Q: The target is a GNAT family N-acetyltransferase from Actinomycetota: MDGAATRVSFRFATQDDVPAIVALVESAYRGDGSRIGWTTEADLLHGQRTDAAMVAESMSRPGLYVLLAFDGGEMVGSCELSDPSVAPQSPRGSGRAAYLGMFAVQPSLQGAGVGRAILEEAVRIARDEWGADALELTTIRQREDLIAWYERRGFTRTGEYRAFPYGDERYGKPQRDDLEQAVLSRPLR

The starting binder is a nanobody, with both chains numbered sequentially: EVQLVESGGGLVQAGGSLRLSCAASGSTVSDNNMGWYRQAPGKQRVVVASILSSGLTVYSNSVKGRFTISRDNAKNTVYLQMNSLKPEDTAVYYCWLKTLSLKVYWGQGTQVTVSS

Co-folded model of the target and the binder:
Amino acid sequence: MDGAATRVSFRFATQDDVPAIVALVESAYRGDGSRIGWTTEADLLHGQRTDAAMVAESMSRPGLYVLLAFDGGEMVGSCELSDPSVAPQSPRGSGRAAYLGMFAVQPSLQGAGVGRAILEEAVRIARDEWGADALELTTIRQREDLIAWYERRGFTRTGEYRAFPYGDERYGKPQRDDLEQAVLSRPLR
Amino acid sequence: EVQLVESGGGLVQAGGSLRLSCAASGSTVSDNNMGWYRQAPGKQRVVVASILSSGLTVYSNSVKGRFTISRDNAKNTVYLQMNSLKPEDTAVYYCWLKTLSLKVYWGQGTQVTVSS
Repeated sequence: MDGAATRVSFRFATQDDVPAIVALVESAYRGDGSRIGWTTEADLLHGQRTDAAMVAESMSRPGLYVLLAFDGGEMVGSCELSDPSVAPQSPRGSGRAAYLGMFAVQPSLQGAGVGRAILEEAVRIARDEWGADALELTTIRQREDLIAWYERRGFTRTGEYRAFPYGDERYGKPQRDDLEQAVLSRPLR
Repeated sequence: EVQLVESGGGLVQAGGSLRLSCAASGSTVSDNNMGWYRQAPGKQRVVVASILSSGLTVYSNSVKGRFTISRDNAKNTVYLQMNSLKPEDTAVYYCWLKTLSLKVYWGQGTQVTVSS
């Protein structure tokens, strides 16, 4: 029995991490494996959300990073973060808001506090290292359980919605015709 | 220190062409990810095109098919060939370089103005 608390460590991804990132994101968001996780989109979407070329290109841009979380050398989670001081990517167009995307936790580890640890590290980076005024994200509006999870962590609904990108295979094949993306924001100061 | 110097901007009529150049010093263009952003008056700086160290090129939807990014390793220079220019392409174009250690460098920008 290990008497020490399990630690999650963090680093930014390099291009060598792309295959592992794709596998993690696909397991968290798609297919039967994703049904075990807290980010259960399998009932709303089928197919691939992210491919290797998309991840590689995103990480190549100024101000875009993939934050990786590790437990004992195993990649257990990730998210994409944008630095608004370099290249604003906020859905609302604010030049002072960081953006969080592609948030994924290994399905077998959901409920163990990994998601909260990743989110708080993202908040710390955005607030303390980038001086952002807010952290913003989008998520499928119909995922009310996930929105509530974000709300417990200081996010609020902005009242803005974006149409779901029907027909874009990077976002999967929607199983409903009423999907849209809610914009959430957490103030950082 | 890494420095990026853009050139090739100017005034051009719609339908015309320009070639932007980004000469790098202090780092090798083939070892890094590079590309172009642009900023139109009153708007945010947005992606135009990228060339990764692997040679993969990616374009925003608004320029795909009209613009081509390339590099010349002997001259340590990245190019943006812009064809079929439209007034909405009017912007300051910024070259950028992102090292594999994730450090970002920007050029000073070059103005492109497309008149109707």

A: All structures and binding changes here are computed predictions, not observations.

Q: The first trial gives the binder threonine in place of Asn33, isoleucine in place of Ser50, isoleucine in place of Leu100 and phenylalanine in place of Leu102. Is it going to bind worse?

A: Yes, far worse in the prediction. Originally, Asn33 in CDR1 rests against target Ser60, and Leu102 in CDR3 against target Phe12 and Tyr65, while the other two make little contact. The variant has no reliable placement, and no single mutation can be blamed.

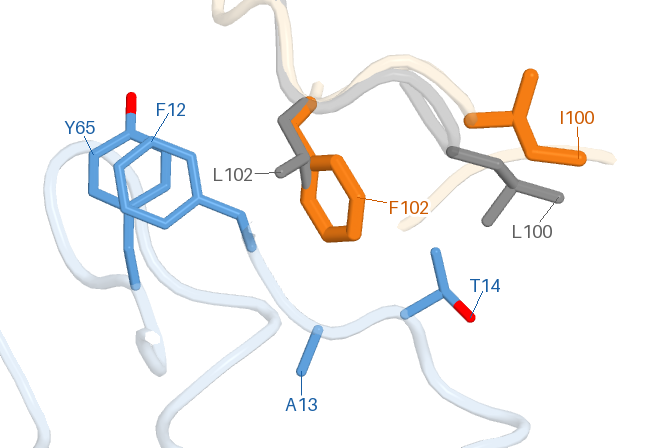
Phenylalanine in place of Leu102 and isoleucine in place of Leu100, overlaid on the earlier pose near target Phe12, Thr14 and Tyr65, with old side chains gray, new ones orange and target residues blue. The close-ups each come from a single predicted structure, whose polar contacts are dashed; the text goes by what most predictions agree on, which may be fewer bonds.

Q: With leucine in place of Lys98, how well does the binder bind?

A: Less well, by prediction. This CDR3 lysine hydrogen-bonds to the backbone of target Met59, Arg61 and Leu64. Leucine lies against target Ser60 and Arg61, but its side chain cannot donate hydrogen bonds. That loss probably outweighs the new bonds from binder Asn33 and Tyr37.

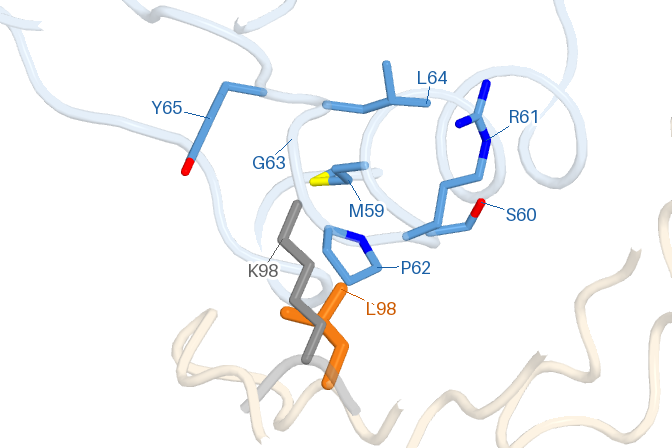
Leucine in place of Lys98, beside target Met59 through Tyr65.

Q: Will the target be bound less tightly with tyrosine in place of Val58?

A: No, it is predicted to be bound more tightly, so this becomes the running best. Both side chains at this CDR2 position lean on target Glu57. The ring offers more surface, but the contacts alone don't explain the gain.

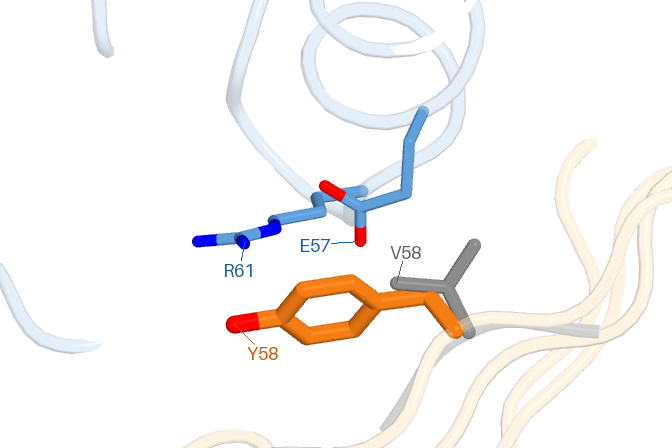
Tyrosine in place of Val58, near target Glu57 and Arg61.

Q: With tyrosine in place of Leu52, does it bind more or less avidly?

A: Much less avidly, the prediction says. Leu52 in CDR2 nestles against Ala56, Glu57 and Ser60, in a helical part of the target. With tyrosine, no convincing complex emerges, perhaps because a rigid ring fits poorly there.

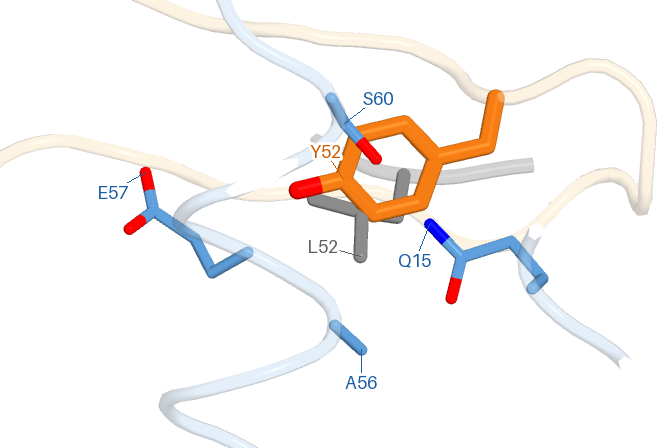
Tyrosine in place of Leu52, near target Ala56, Glu57 and Ser60.

Q: What is the net effect of phenylalanine in place of Leu52?

A: A large predicted loss in binding. Leucine's fit against the helix again gives way to an uncertain pose. Phenylalanine lacks tyrosine's hydroxyl, so shape seems a likelier problem than polarity.

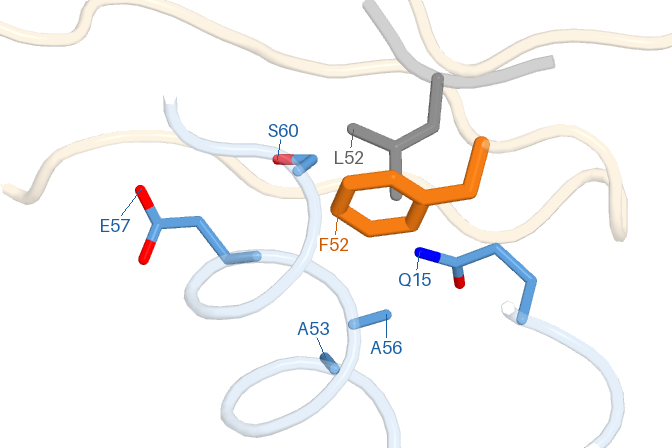
Phenylalanine in place of Leu52, near target Ala53, Ala56, Glu57 and Ser60.

Q: Is proline in place of Leu100 an upgrade over the running best?

A: Yes, a predicted upgrade, and it is carried forward. Leucine has no lasting contact with the target, and proline only grazes target Thr14. Proline restricts the backbone, which might steady CDR3, but so little contact leaves the reason open.

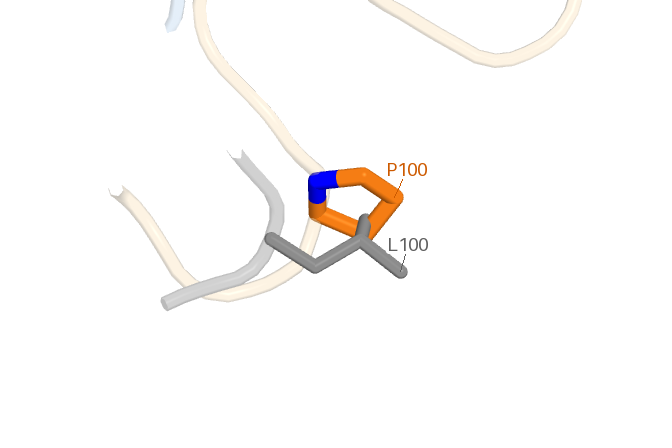
Proline in place of Leu100, with no target residue close enough to draw.

Q: Is a variant with arginine in place of Pro100 going to bind worse?

A: No, about equally in the prediction, so proline stays. Arginine exchanges the light touch on target Thr14 for a salt bridge with target Asp16. Such pairs can add little when water competes for both charges, or this one may just offset the lost rigidity.

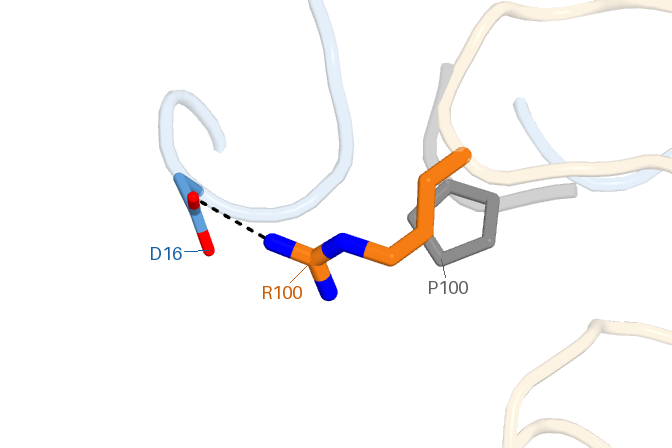
Arginine in place of Pro100, with target Asp16.

Q: How well does it bind with methionine in place of Leu52?

A: Less well than the running best is the expectation. Of leucine's three target partners, methionine keeps Ala56 and loses Glu57 and Ser60. Binder Arg45 also leaves target Pro88. A flexible, unbranched chain seems a poorer match despite being similarly hydrophobic.

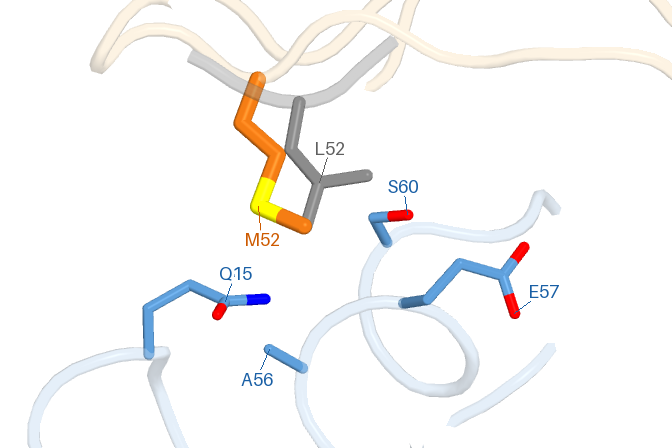
Methionine in place of Leu52, near target Ala56, Glu57 and Ser60.

Q: Now that Pro100 is present, will the target be bound less tightly with tyrosine in place of Leu52?

A: Yes, far less tightly, as modelled. Tyrosine retains only target Ser60, and the binder shifts. Binder Asn33 gains a hydrogen bond to that serine's backbone, but binder Ser50 loses one to target Glu57. The ring may be dislodging its neighbours.

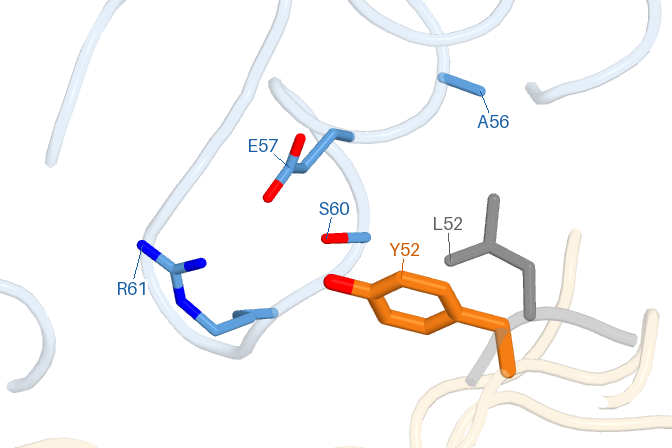
Tyrosine in place of Leu52, beside target Ala56, Glu57, Ser60 and Arg61.

Q: Take lysine in place of Leu56, valine in place of Tyr58, arginine in place of Lys98 and isoleucine in place of Leu102. More or less avid binding?

A: More avid, according to the prediction, and all four enter the running best. In CDR2, Lys56 trades leucine's contact with target Ala53 for a salt bridge to target Glu57, which Val58 only brushes. In CDR3, Arg98 preserves lysine's backbone hydrogen bonds, while Ile102 keeps target Tyr65 but releases Phe12. The pose shifts, and binder Tyr37 gains a hydrogen bond to target Arg61. The credit cannot be divided among the mutations.

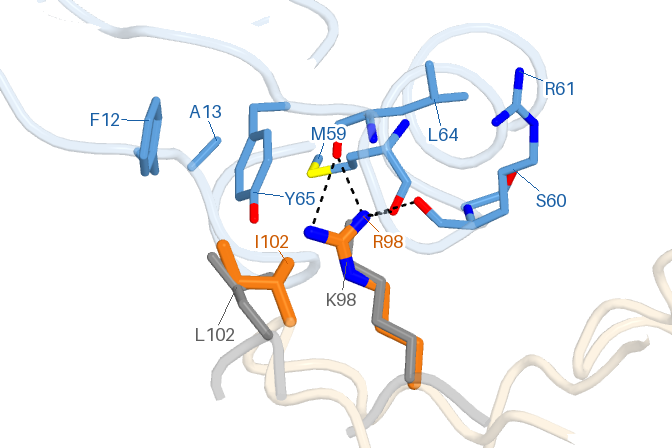
Arginine in place of Lys98 and isoleucine in place of Leu102, near target Phe12, Met59, Arg61, Leu64 and Tyr65.

Q: What is the net effect of phenylalanine in place of both Leu52 and Trp96, leucine in place of Arg98 and alanine in place of Pro100?

A: A large computed loss in binding. Beforehand, Trp96 in CDR3 covers target Arg61 and Pro62, Arg98 bonds to the target backbone, and Pro100 makes a backbone-to-backbone hydrogen bond with target Gln15. Afterwards, no dependable pose remains. The substitutions at binder positions 52 and 98 each hurt earlier designs alone, so the other two cannot be judged.

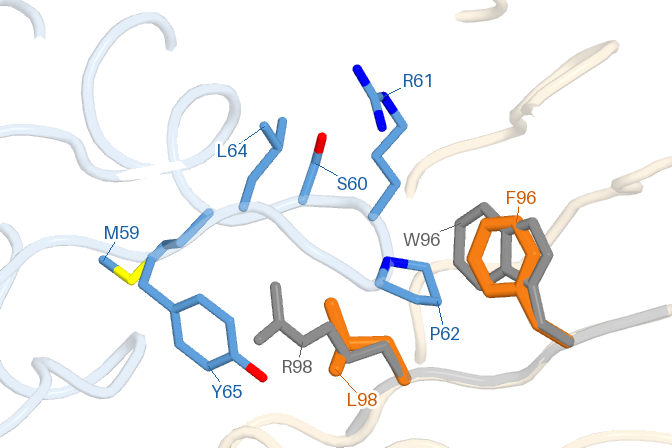
Leucine in place of Arg98 and phenylalanine in place of Trp96, overlaid on the earlier pose near target Met59, Arg61, Pro62 and Leu64.

Q: Is arginine in place of Ser50 an upgrade?

A: No, a steep predicted downgrade. This small CDR2 residue just reaches target Arg61, and the variant cannot be placed with confidence. A long, positive side chain could crowd the site and repel that arginine.

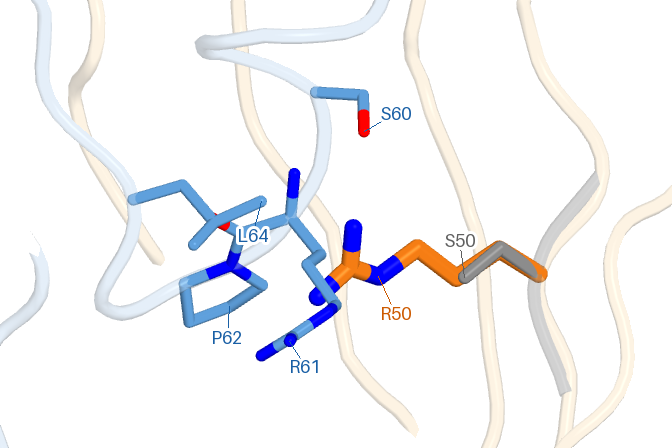
Arginine in place of Ser50, overlaid on the earlier pose near target Ser60, Arg61 and Pro62.

Q: Is a variant with serine in place of Arg98 going to bind worse?

A: Yes, it is expected to bind far worse, and no trustworthy pose is found. Serine can donate a hydrogen bond, but is probably too short to reach the backbone of target Met59, Arg61 and Leu64. With the leucine result, this suggests a need for both length and a donor tip.

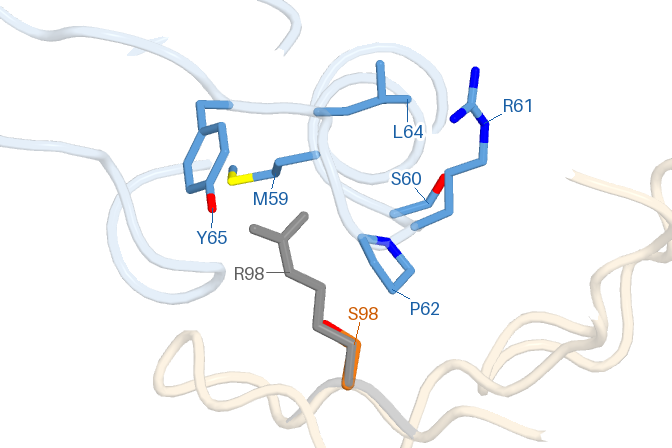
Serine in place of Arg98, overlaid on the earlier pose near target Met59, Arg61 and Leu64.

Q: With alanine in place of Leu52, how well does it bind?

A: Far less well, as predicted, and its placement is uncertain. Leucine now only skims target Glu57 and Ser60, so the contacts don't account for such a drop. Since smaller, aromatic and unbranched replacements all lose, leucine's shape may also support the binder's own loops.

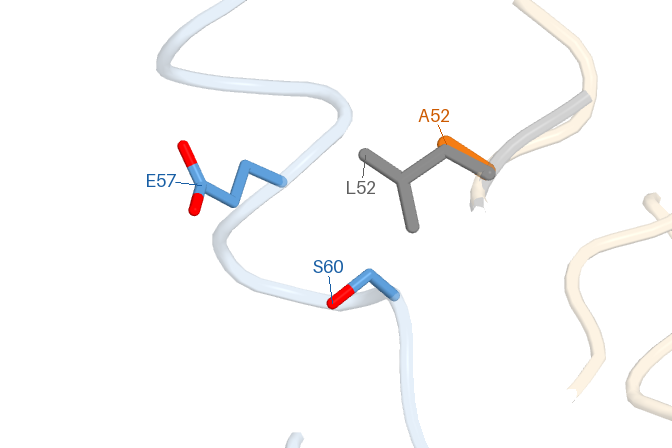
Alanine in place of Leu52, overlaid on the earlier pose near target Glu57 and Ser60.

Q: Will the target be bound less tightly with threonine in place of Ser101?

A: No, about as tightly in the model, and serine stays. Both make glancing contact from CDR3 with target Thr14, so the added methyl apparently has little to engage.

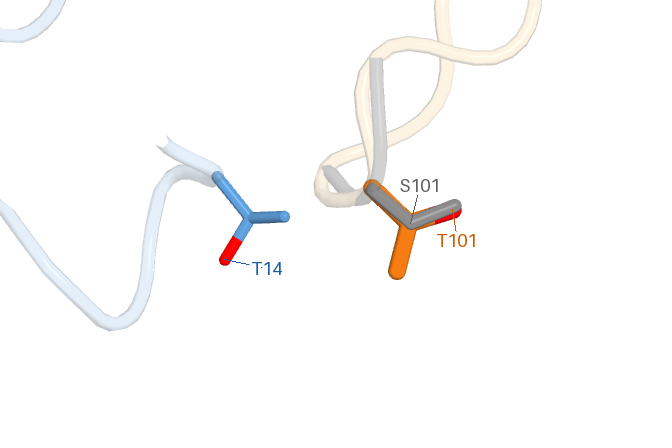
Threonine in place of Ser101, beside target Thr14.

Q: Consider leucine in place of Asn33, threonine in place of Ser50, tyrosine in place of Ser101 and alanine in place of Val104. More or less avid binding?

A: Much less avid, the prediction indicates, and in a different pose. Leu33 meets target Pro165, abandoning asparagine's bond to target Ser60, and Thr50 bonds to the backbone of target Tyr166. Tyr101 settles against target Pro62, formerly Val104's partner, while Ala104 moves to target Arg162. These contacts seem not to replace the old interface, though no mutation can be singled out.

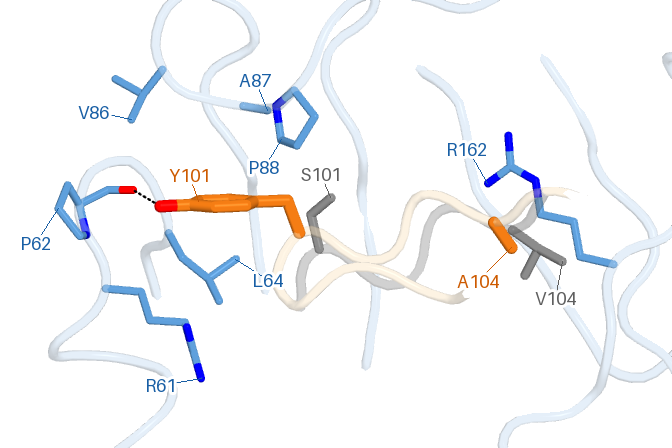
Tyrosine in place of Ser101 and alanine in place of Val104, with the old binder overlaid on the new pose near target Pro62, Leu64, Pro88 and Arg162.

Q: Which design is best overall?

A: The one from the tenth trial, predicted to bind far better than the start, with a confidently modelled interface. It differs from the start by Lys56, Arg98, Pro100 and Ile102: EVQLVESGGGLVQAGGSLRLSCAASGSTVSDNNMGWYRQAPGKQRVVVASILSSGKTVYSNSVKGRFTISRDNAKNTVYLQMNSLKPEDTAVYYCWLRTPSIKVYWGQGTQVTVSS

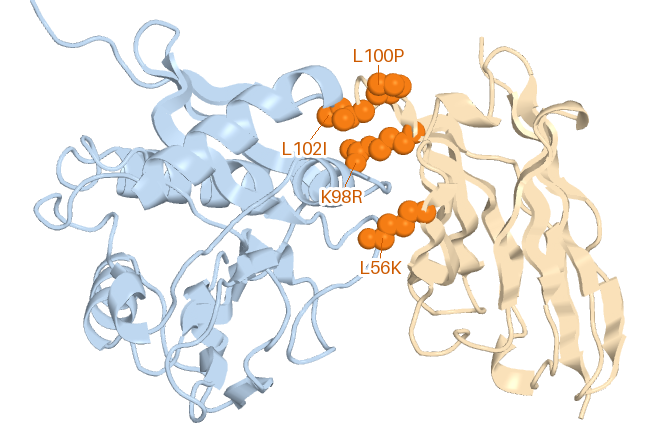
The final complex, with the target pale blue, the binder pale orange and side chains that differ from the start as orange spheres.

Q: What does this target want from a binder?

A: The predictions favor a binder centred on target Met59 through Tyr65. Binder position 98 needs a long, positive hydrogen-bond donor, lysine or arginine, to reach the backbone there. Binder Tyr37, Trp96, Val104 and Trp106 supply aromatic and aliphatic surface around target Pro62, while binder Asn33 bonds to target Ser60, though none of these is tested alone.

The predictions also favor leucine at binder position 52, and proline or arginine at 100. Lys56 facing target Glu57 and Ile102 against target Tyr65 are supported only as part of a group. They argue against rings, methionine or alanine at 52, arginine at 50, and short or purely hydrophobic side chains at 98.